Shaping a minibinder for a Rhizoctonia solani lectin domain

A phenylalanine sits on a strand of our target, a ricin B lectin domain-containing protein from Rhizoctonia solani, among loops bearing aspartates and small residues. Facing it is a helical binder of 77 residues.

Target: MSIESGNYRITNVRFANLAFLADGDQSTPITADNNGGRDGEVWILSKQGNGKYNITNKAYQNAAWSSRPTAGQDVLVKSSGIQWDILETNNKAEYTINPYNDTDLYWSLSDNQVGTAVTLVKAATSDKKVHWKFEKA

Starting binder: MFERVREQAREALREVAEGIRHVRNAGPQIRRRERKIRRVERATTVRELEKVLDQIRSLGAFVAAEARKQARAAEAQ

Backbone model:
């Protein structure tokens, strides 16, 4: 099932921390944090005509972005962002997030610590470290 | 409440500054964010203080994550 456009907290299935943006500057990395009720935890998903998504931070209006994707790269934000695929896994309501047209690299967390950057990693789609839940905010 | 939150923010700022001293070649992103959070002295409302405290805490967590990354890279040498 595809995700409707709307506002979501994006929570890692393996580690339970959510994707968080700390400030409004260009190139700030997206990092893991606890749910603190802040707008920096809320992401505006906009489903585009091609079925891909813009993912924009509610607090700062910057959008999830990567350069040419390589493994280990932090996911950052820019004013324009890029498009992302958000696809349901074999586990219902758990999704992977990959750069448009790149099926090998997914948003991941490497540990359960606050402050850990969201990075693009090569992973099997069964790996819970690359699974995310989208919870209406 | 304002003075208590202000003192919490000042303590958190000191801890971040200490943490930054242990990160080799702190990038411009860390230095830029450090300059911003020193604005705690200019906050005049609880809301402003809470925002600054949150930014200080977030920077501290990111600096700690960077230190962990550098430690793992040194072990791989």
């Amino acid at each position: 099932m595809s995700i409707e456009s709307g506002n979501y907290r994006i929570t890692n299935v393996r580690f339970a921390n959510l994707a968080f943006l700390a400030d409004g500057d260009q190139s700030t990395p997206i990092t893991a944090d606890n749910n603190g009720g802040r707008d920096g935890e809320v992401w505006i998903l906009s489903k585009q005509g091609n079925g891909k998504y813009n993912i924009t931070n509610k607090a700062y209006q910057n959008a999830a972005w990567s350069s040419r994707p390589t493994a280990g790269q932090d996911v950052l934000v820019k004013s324009s962002g890029i498009q992302w695929d958000i696809l349901e896994t074999n586990n219902k309501a758990e999704y992977t997030i990959n750069p448009y047209n790149d099926t090998d690299l997914y948003w991941s967390l490497s540990d359960n610590q606050v402050g850990t950057a969201v990075t693009l990693v090569k992973a099997a789609t069964s790996d819970k470290k690359v699974h995310w839940k989208f919870e209406k905010a | 409440m304002f003075e208590r939150v202000r003192e919490q923010a000042r303590e958190a700022l000191r801890e971040v500054a200490e943490g930054i001293r242990h990160v080799r070649n702190a990038g411009p992103q860390i230095r830029r964010r450090e300059r911003k959070i020193r604005r705690v002295e200019r906050a005049t409302t609880v809301r402003e203080l809470e925002k600054v405290l949150d930014q200080i805490r977030s920077l501290g967590a990111f600096v700690a994550a960077e230190a962990r990354k550098q430690a793992r890279a040194a072990e791989a040498q």

Every structure and verdict here comes from computation, with nothing measured in an assay. Each step alters the current lead, the best design so far. Substituted residues are always the binder's, and the residues they touch are the target's.

Step 1 makes Q29->E in helix 2 and F62->E in helix 3. Both old residues rest against target P29, and F62 also against T31. Will the target be bound less tightly?

Result: Yes, less tightly, the prediction says. No reliable pose emerges, perhaps because a carboxylate is a poor replacement for a ring lying on proline.

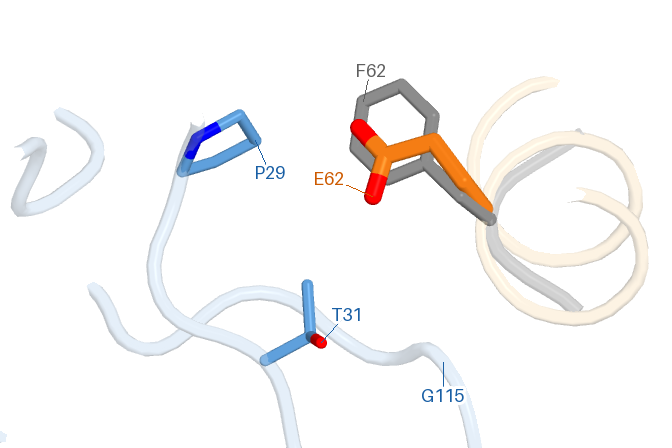
F62->E overlaid on the earlier pose near P29, T31 and G115, with the old side chain gray, the new one orange and target residues blue. Dashes in these pictures mark polar contacts in a single prediction; the text goes by what most predictions agree on, which may be fewer bonds.

Step 2 pairs S58->V with F62->L in helix 3. S58 grazes F20, A22 and D33, while F62 covers P29 and T31. How is binding affected?

Result: Negatively, as modelled, and the pose is uncertain. Leucine keeps position 62 nonpolar but lacks a flat face, which may matter; valine could also be responsible.

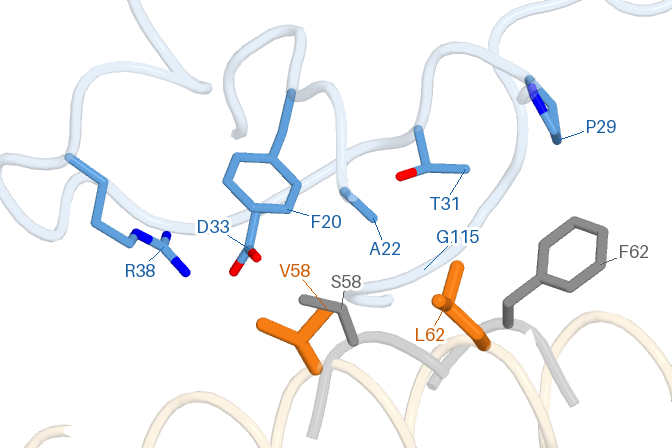
F62->L and S58->V near target F20, A22, P29 and T31.

Step 3 makes S58->F and A65->L. In helix 3, the serine only skims F20, A22 and D33, and the alanine G115 and T116. Would the binder hold the target any differently?

Result: Yes, more strongly by prediction, and this becomes the current lead. F58 lies against F20, A22 and V114, and L65 against Q113 and G115, plausibly burying more surface. The pose shifts: binder K36 and Q55 gain contacts with target D23 and binder R35 with D25, while binder R33, A61 and R68 lose theirs.

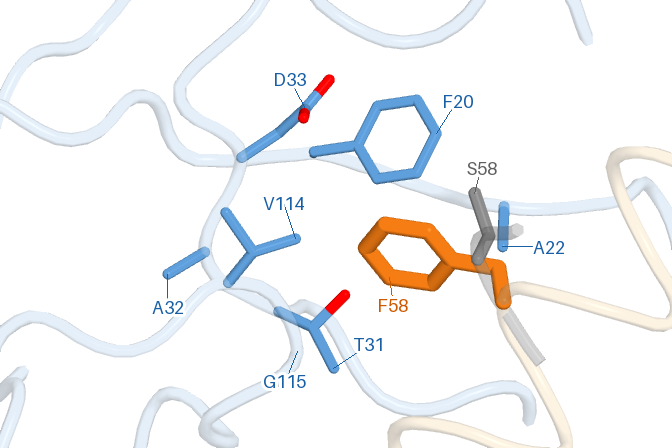
S58->F beside target F20, A22 and V114.

Step 4 combines K36->R, D54->G and Q55->I. K36, in helix 2, forms salt bridges with D23 and D25; in helix 3, D54 pairs with R38 and Q55 touches D23. Is the effect on affinity positive, negative or null?

Result: Strongly negative in the model, with no dependable pose. Arginine preserves a charge, but glycine removes a salt bridge and may loosen the helix.

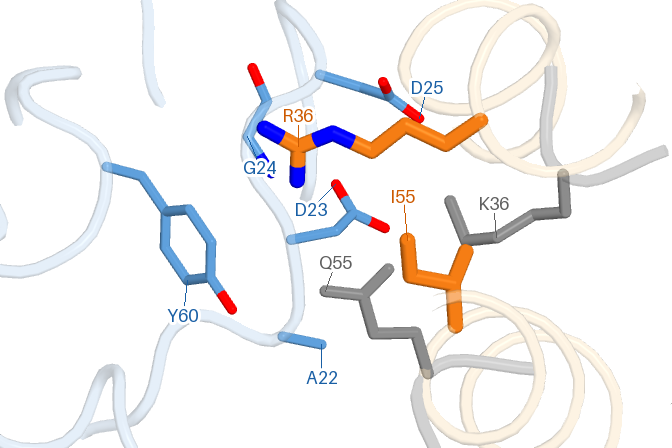
K36->R and Q55->I overlaid on the earlier pose near target D23, D25 and Y60.

Step 5 makes R32->K and L65->M. R32, in helix 2, bridges to D23, and L65 leans on Q113 and G115. Is this pair affinity-enhancing, affinity-reducing or affinity-neutral?

Result: Predicted to be sharply affinity-reducing. The binder finds no settled placement. Both substitutions look mild, but lysine may lack the reach and hydrogen-bonding geometry of arginine.

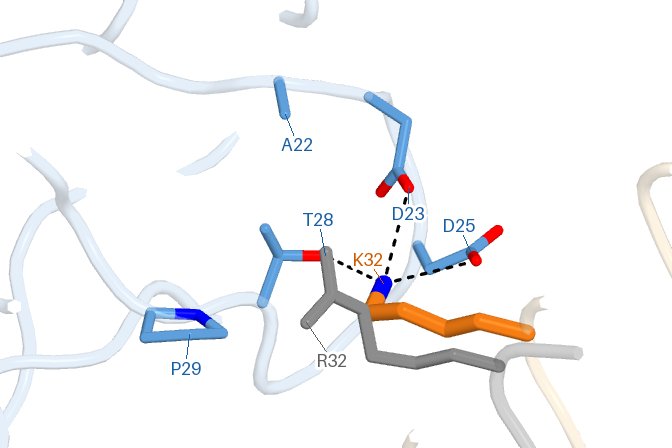
R32->K near target D23 and D25.

Step 6 tries K36->H and F58->A. The lysine pairs with D23 and D25, and the phenylalanine covers F20, A22 and V114. Is binding lower or higher?

Result: Much lower, as computed, without a trustworthy pose. Histidine is short and mostly neutral, so it probably cannot serve both aspartates. The alanine's share cannot be separated.

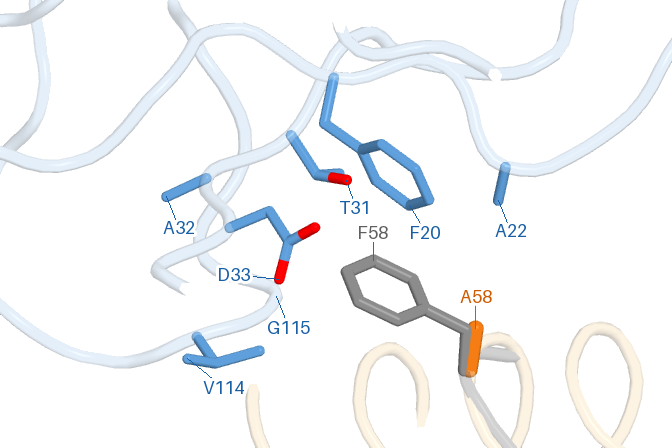
F58->A overlaid on the earlier pose near target F20, A22 and V114.

Step 7 makes K36->L, at the contact with D23 and D25, and L65->R, at the contact with Q113 and G115. Will the target be held less tightly?

Result: Yes, far less tightly in the prediction, and the pose is unresolved. Leucine cannot form salt bridges, and arginine may be awkward so close to the target's backbone.

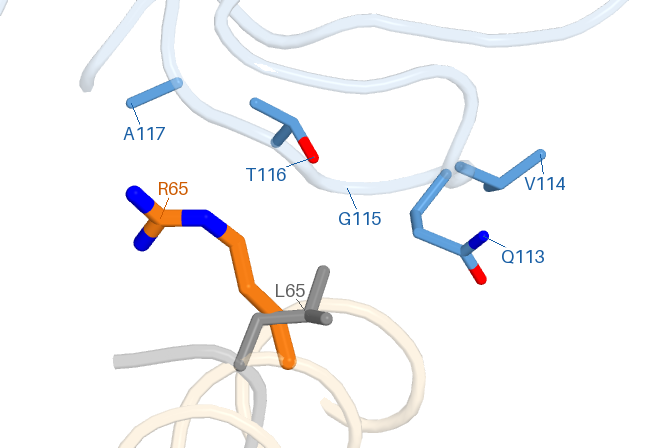
L65->R beside target Q113, G115 and T116.

Step 8 brings R32->Y, R35->E and L65->Q. R32 bridges to D23, its helix 2 neighbor R35 rests on D25, and L65 meets Q113 and G115. What happens to binding?

Result: It is predicted to suffer badly, with no convincing pose. Losing two positive charges and adding a negative one likely sets helix 2 against the acidic loop.

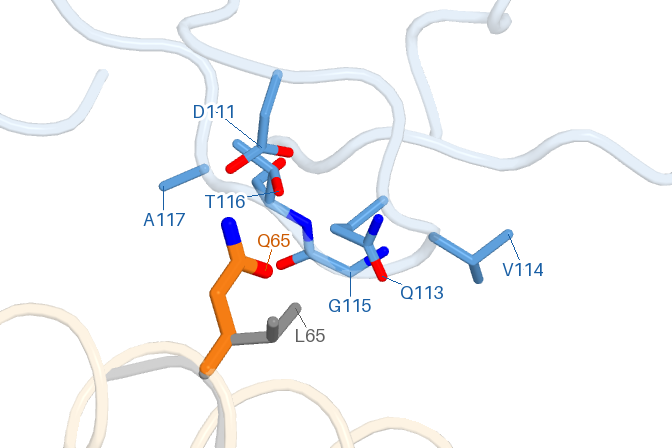
L65->Q overlaid on the earlier pose near target Q113 and G115.

Step 9 makes K51->F and F58->V in helix 3. K51 brushes D39 and Y60, while F58 lies on F20, A22 and V114. Would the binder behave any differently?

Result: Yes, it is expected to bind much more weakly, and cannot be placed with confidence. Valine branches close to the backbone and favors helices poorly, though the substitution at 51 may contribute.

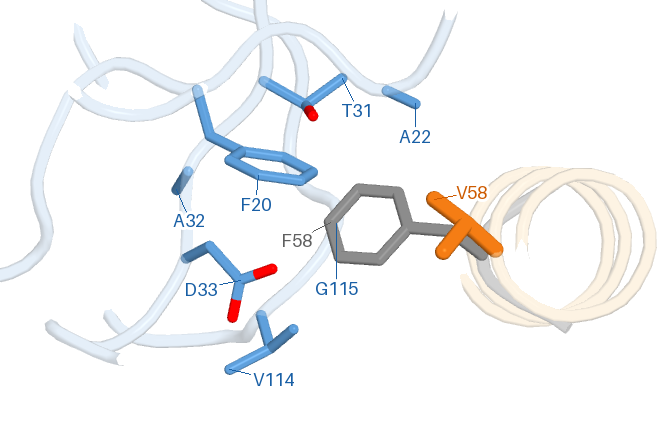
F58->V near target F20, A22 and V114.

Step 10 tries K36->S and F58->L, replacing the partner of D23 and D25 and the ring over F20, A22 and V114. Is the effect positive, negative or null?

Result: Heavily negative by computation, with no firm pose. Leucine remains hydrophobic, but serine has neither lysine's length nor its charge, a likely cost.

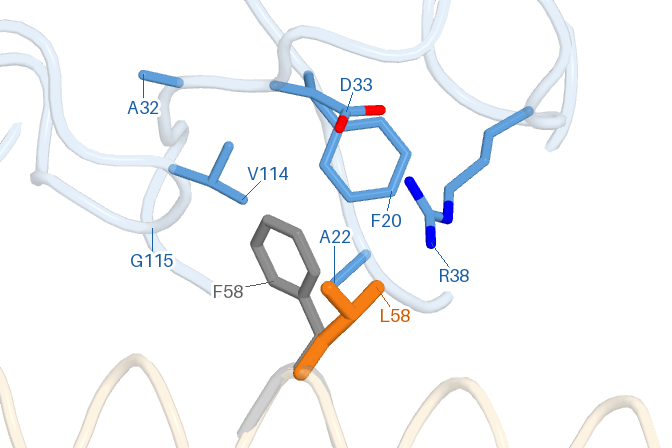
F58->L overlaid on the earlier pose near target F20, A22 and V114.

Step 11 combines R39->N with F58->A. R39, in helix 2, just reaches D23; F58 contacts F20, A22 and V114. How should we categorise the pair?

Result: Strongly affinity-reducing, as modelled, and again the pose is doubtful. Even a peripheral positive charge may count near the aspartates, or this lead may depend on its ring.

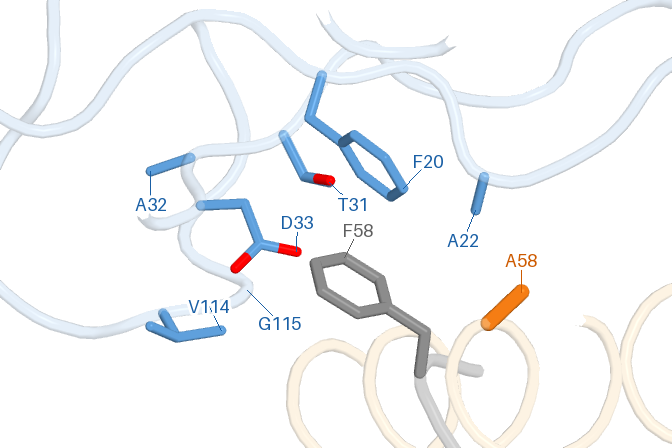
F58->A beside target F20, A22 and V114.

Step 12 makes Q29->E and L65->A. Binder Q29 now has no lasting target contact, and L65 touches Q113 and G115. Is binding lower or higher?

Result: Higher in the prediction, giving a new lead. E29 makes no steady contact either, A65 sits against G115, and binder K69 gains a salt bridge with target D74. A methyl group may let the helix settle closer, though neither substitution is tested alone.

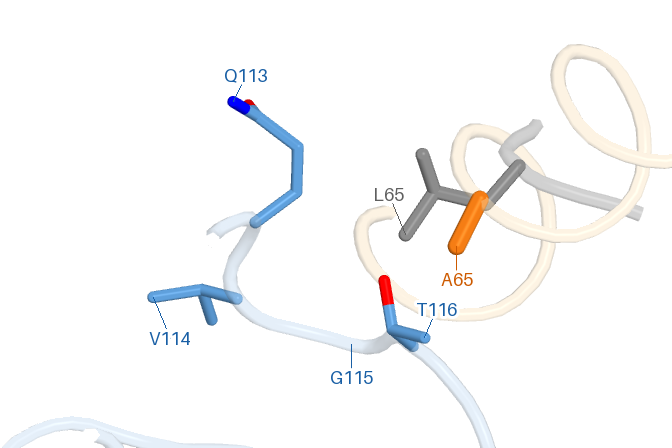
L65->A near target Q113, G115 and T116.

Step 13 makes F62->H and K69->R in helix 3. F62 lies over P29 and T31, and K69 pairs with D74. Will the target be bound less tightly?

Result: No, more tightly according to the model, and both substitutions carry forward. H62 keeps the ring's contacts and adds a hydrogen bond to the G115 backbone. R69 retains the salt bridge, and binder A65 now meets T116 too. A ring that both packs and hydrogen-bonds is the likeliest explanation.

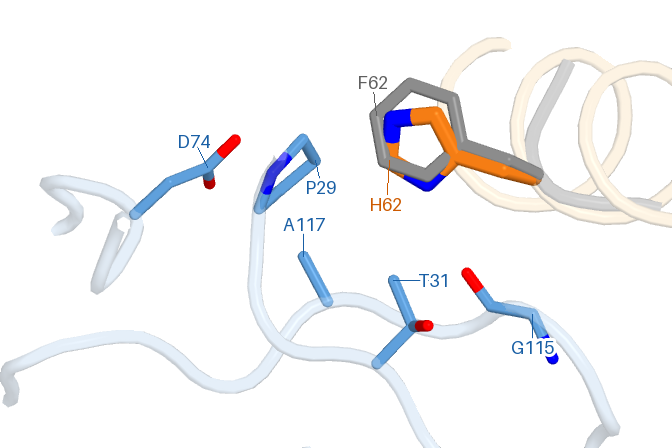
F62->H among target P29, T31 and G115.

Step 14 tries A65->V, R68->H and R72->K along helix 3. A65 touches G115 and T116, R68 rests on Q113, and R72 hydrogen-bonds to S110 and bridges to D111. How is binding affected?

Result: Negatively, by prediction. V65 adds contact with Q113, but H68 hardly reaches it, K72 has no steady partner, and binder R69 loses D74. The shorter side chains probably cannot span the gap to this loop.

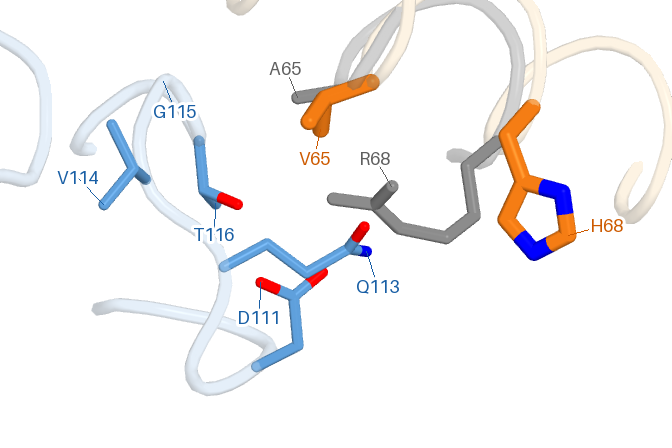
A65->V and R68->H near target D111, Q113 and G115.

Step 15 makes K36->M, A65->G and R68->Q. The old residues engage D23 and D25, G115 and T116, and Q113, respectively. Would binding differ from the current lead's?

Result: Yes, it is computed to be far weaker, with no credible pose. Methionine offers lysine's length without its charge, and glycine may destabilize the helix.

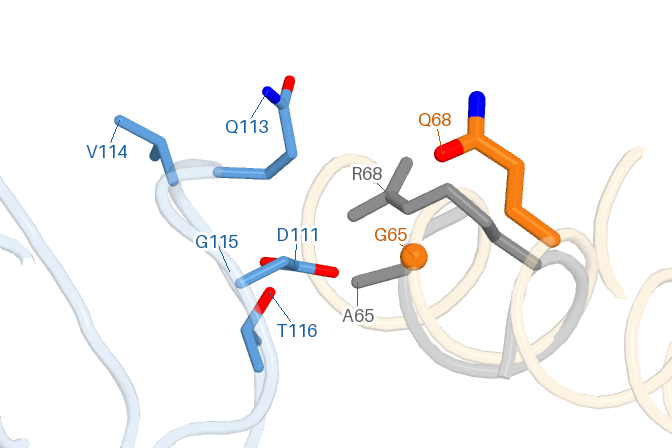
A65->G and R68->Q overlaid on the earlier pose near target Q113, G115 and T116.

Step 16 combines N25->G, R39->K and F58->A. Binder N25 sits in a loop without steady target contact, R39 now bridges to D25, and F58 spreads across F20, A22, T31, D33, V114 and G115. Is the effect positive, negative or null?

Result: Positive, as predicted, and this is the new lead. G25 stays off the interface, K39 only grazes D25, and A58 skims F20 and A22. Binder Q55 gains a hydrogen bond to Y60, while binder E66 no longer crowds the like-charged D74 and R69 loses its bridge there. These contacts do not readily explain the gain. F58->A fared badly in steps 6 and 11, but on another lead and alongside the loss of a positive charge.

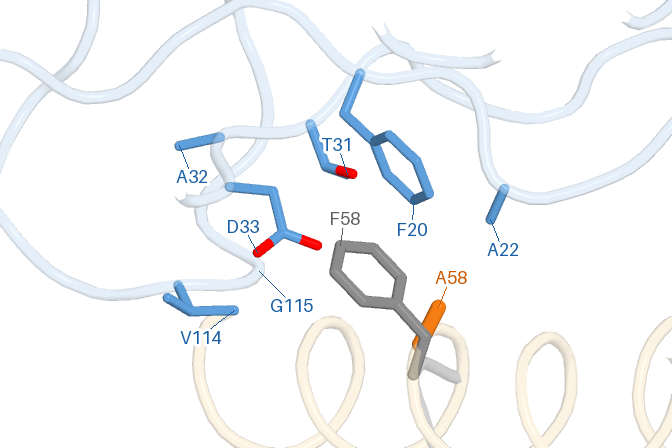
F58->A facing target F20, A22 and V114.

Step 17 makes A58->V and A61->E in helix 3. A58 lightly touches F20 and A22, and A61 rests on V114. Is this enhancing, reducing or neutral for affinity?

Result: Markedly reducing in the model. V58 presses on F20 and A22, and E61 keeps V114 but comes close to D33, probably repelling it. Binder R32 gains P29, while Q55 loses Y60 and A65 loses T116.

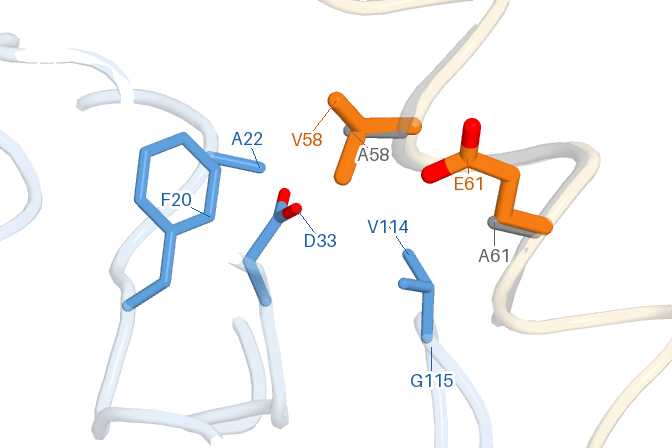
A61->E and A58->V near target F20, D33 and V114.

Step 18 pairs R35->I with A58->V. R35 lies along D25 and forms a salt bridge with it; A58 skims F20 and A22. Is binding lower or higher?

Result: Much lower, as computed. I35 scarcely reaches D25, and V58 again meets F20 and A22. Binder R32 trades D23 for P29, K36 loosens against D23, and Q55 again loses Y60. Besides the missing charge, valine may be nudging the helix out of place.

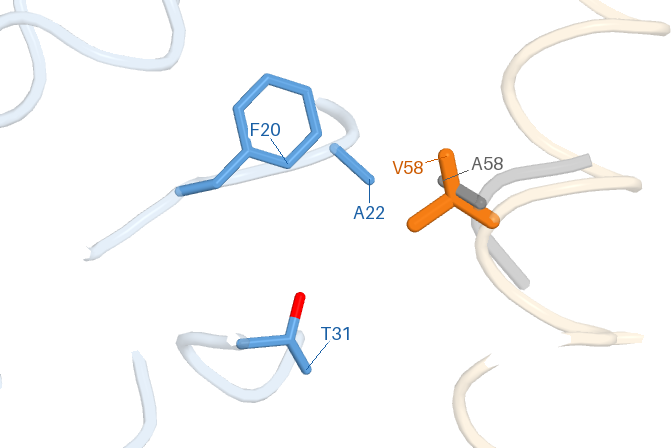
A58->V beside target F20, A22 and T31.

Step 19 makes R32->T, A58->G and A65->V. R32 bridges to D23, A58 brushes F20 and A22, and A65 sits on G115 and T116. Will the target be bound less tightly?

Result: Yes, far less tightly by prediction, with no reliable pose. Threonine cannot replace the salt bridge, and glycine and valine both support a helix less well than alanine.

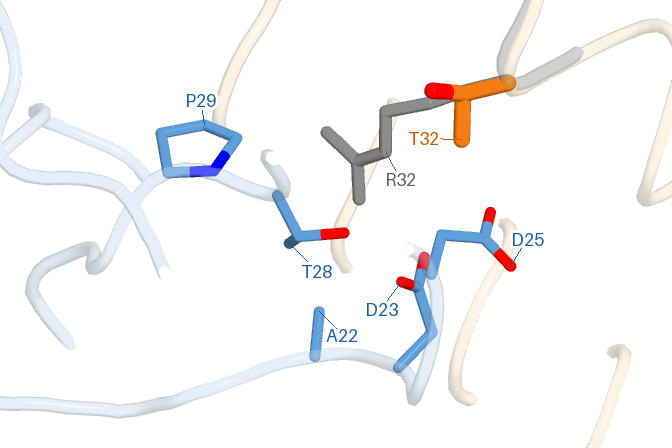
R32->T overlaid on the earlier pose near target D23 and D25.

The best design overall comes from step 16, carrying N25->G, Q29->E, R39->K, S58->A, F62->H and K69->R relative to the start. Its interface is confidently modelled, and it is predicted to bind far better than the starting binder.

Final binder: MFERVREQAREALREVAEGIRHVRGAGPEIRRRERKIRKVERATTVRELEKVLDQIRALGAHVAAEARRQARAAEAQ

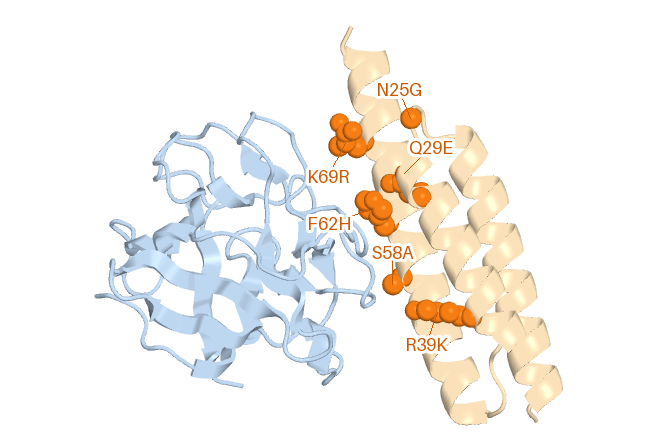
The final complex, with the target pale blue, the binder pale orange and side chains that differ from the start as orange spheres.

What does this target want? The predictions favor long, positive side chains on helix 2, with binder R32, R35 and K36 meeting target D23 and D25. Every step that replaces one fares much worse, even when charge is kept, though always alongside other substitutions.

On helix 3, they favor Q55 reaching target D23 and Y60, alanine at 61 against V114, and alanine at 65 against G115 and T116. Position 62 suits a ring over P29 and T31, preferably a histidine that also bonds to the G115 backbone. Arginines at 68 and 72 reach Q113 and D111. Position 58, opposite F20, accepts phenylalanine or alanine depending on context, so more contact is not automatically better.

The predictions argue against acidic residues facing the target's aspartates, glycine within helix 3, and valine at 58 or 65.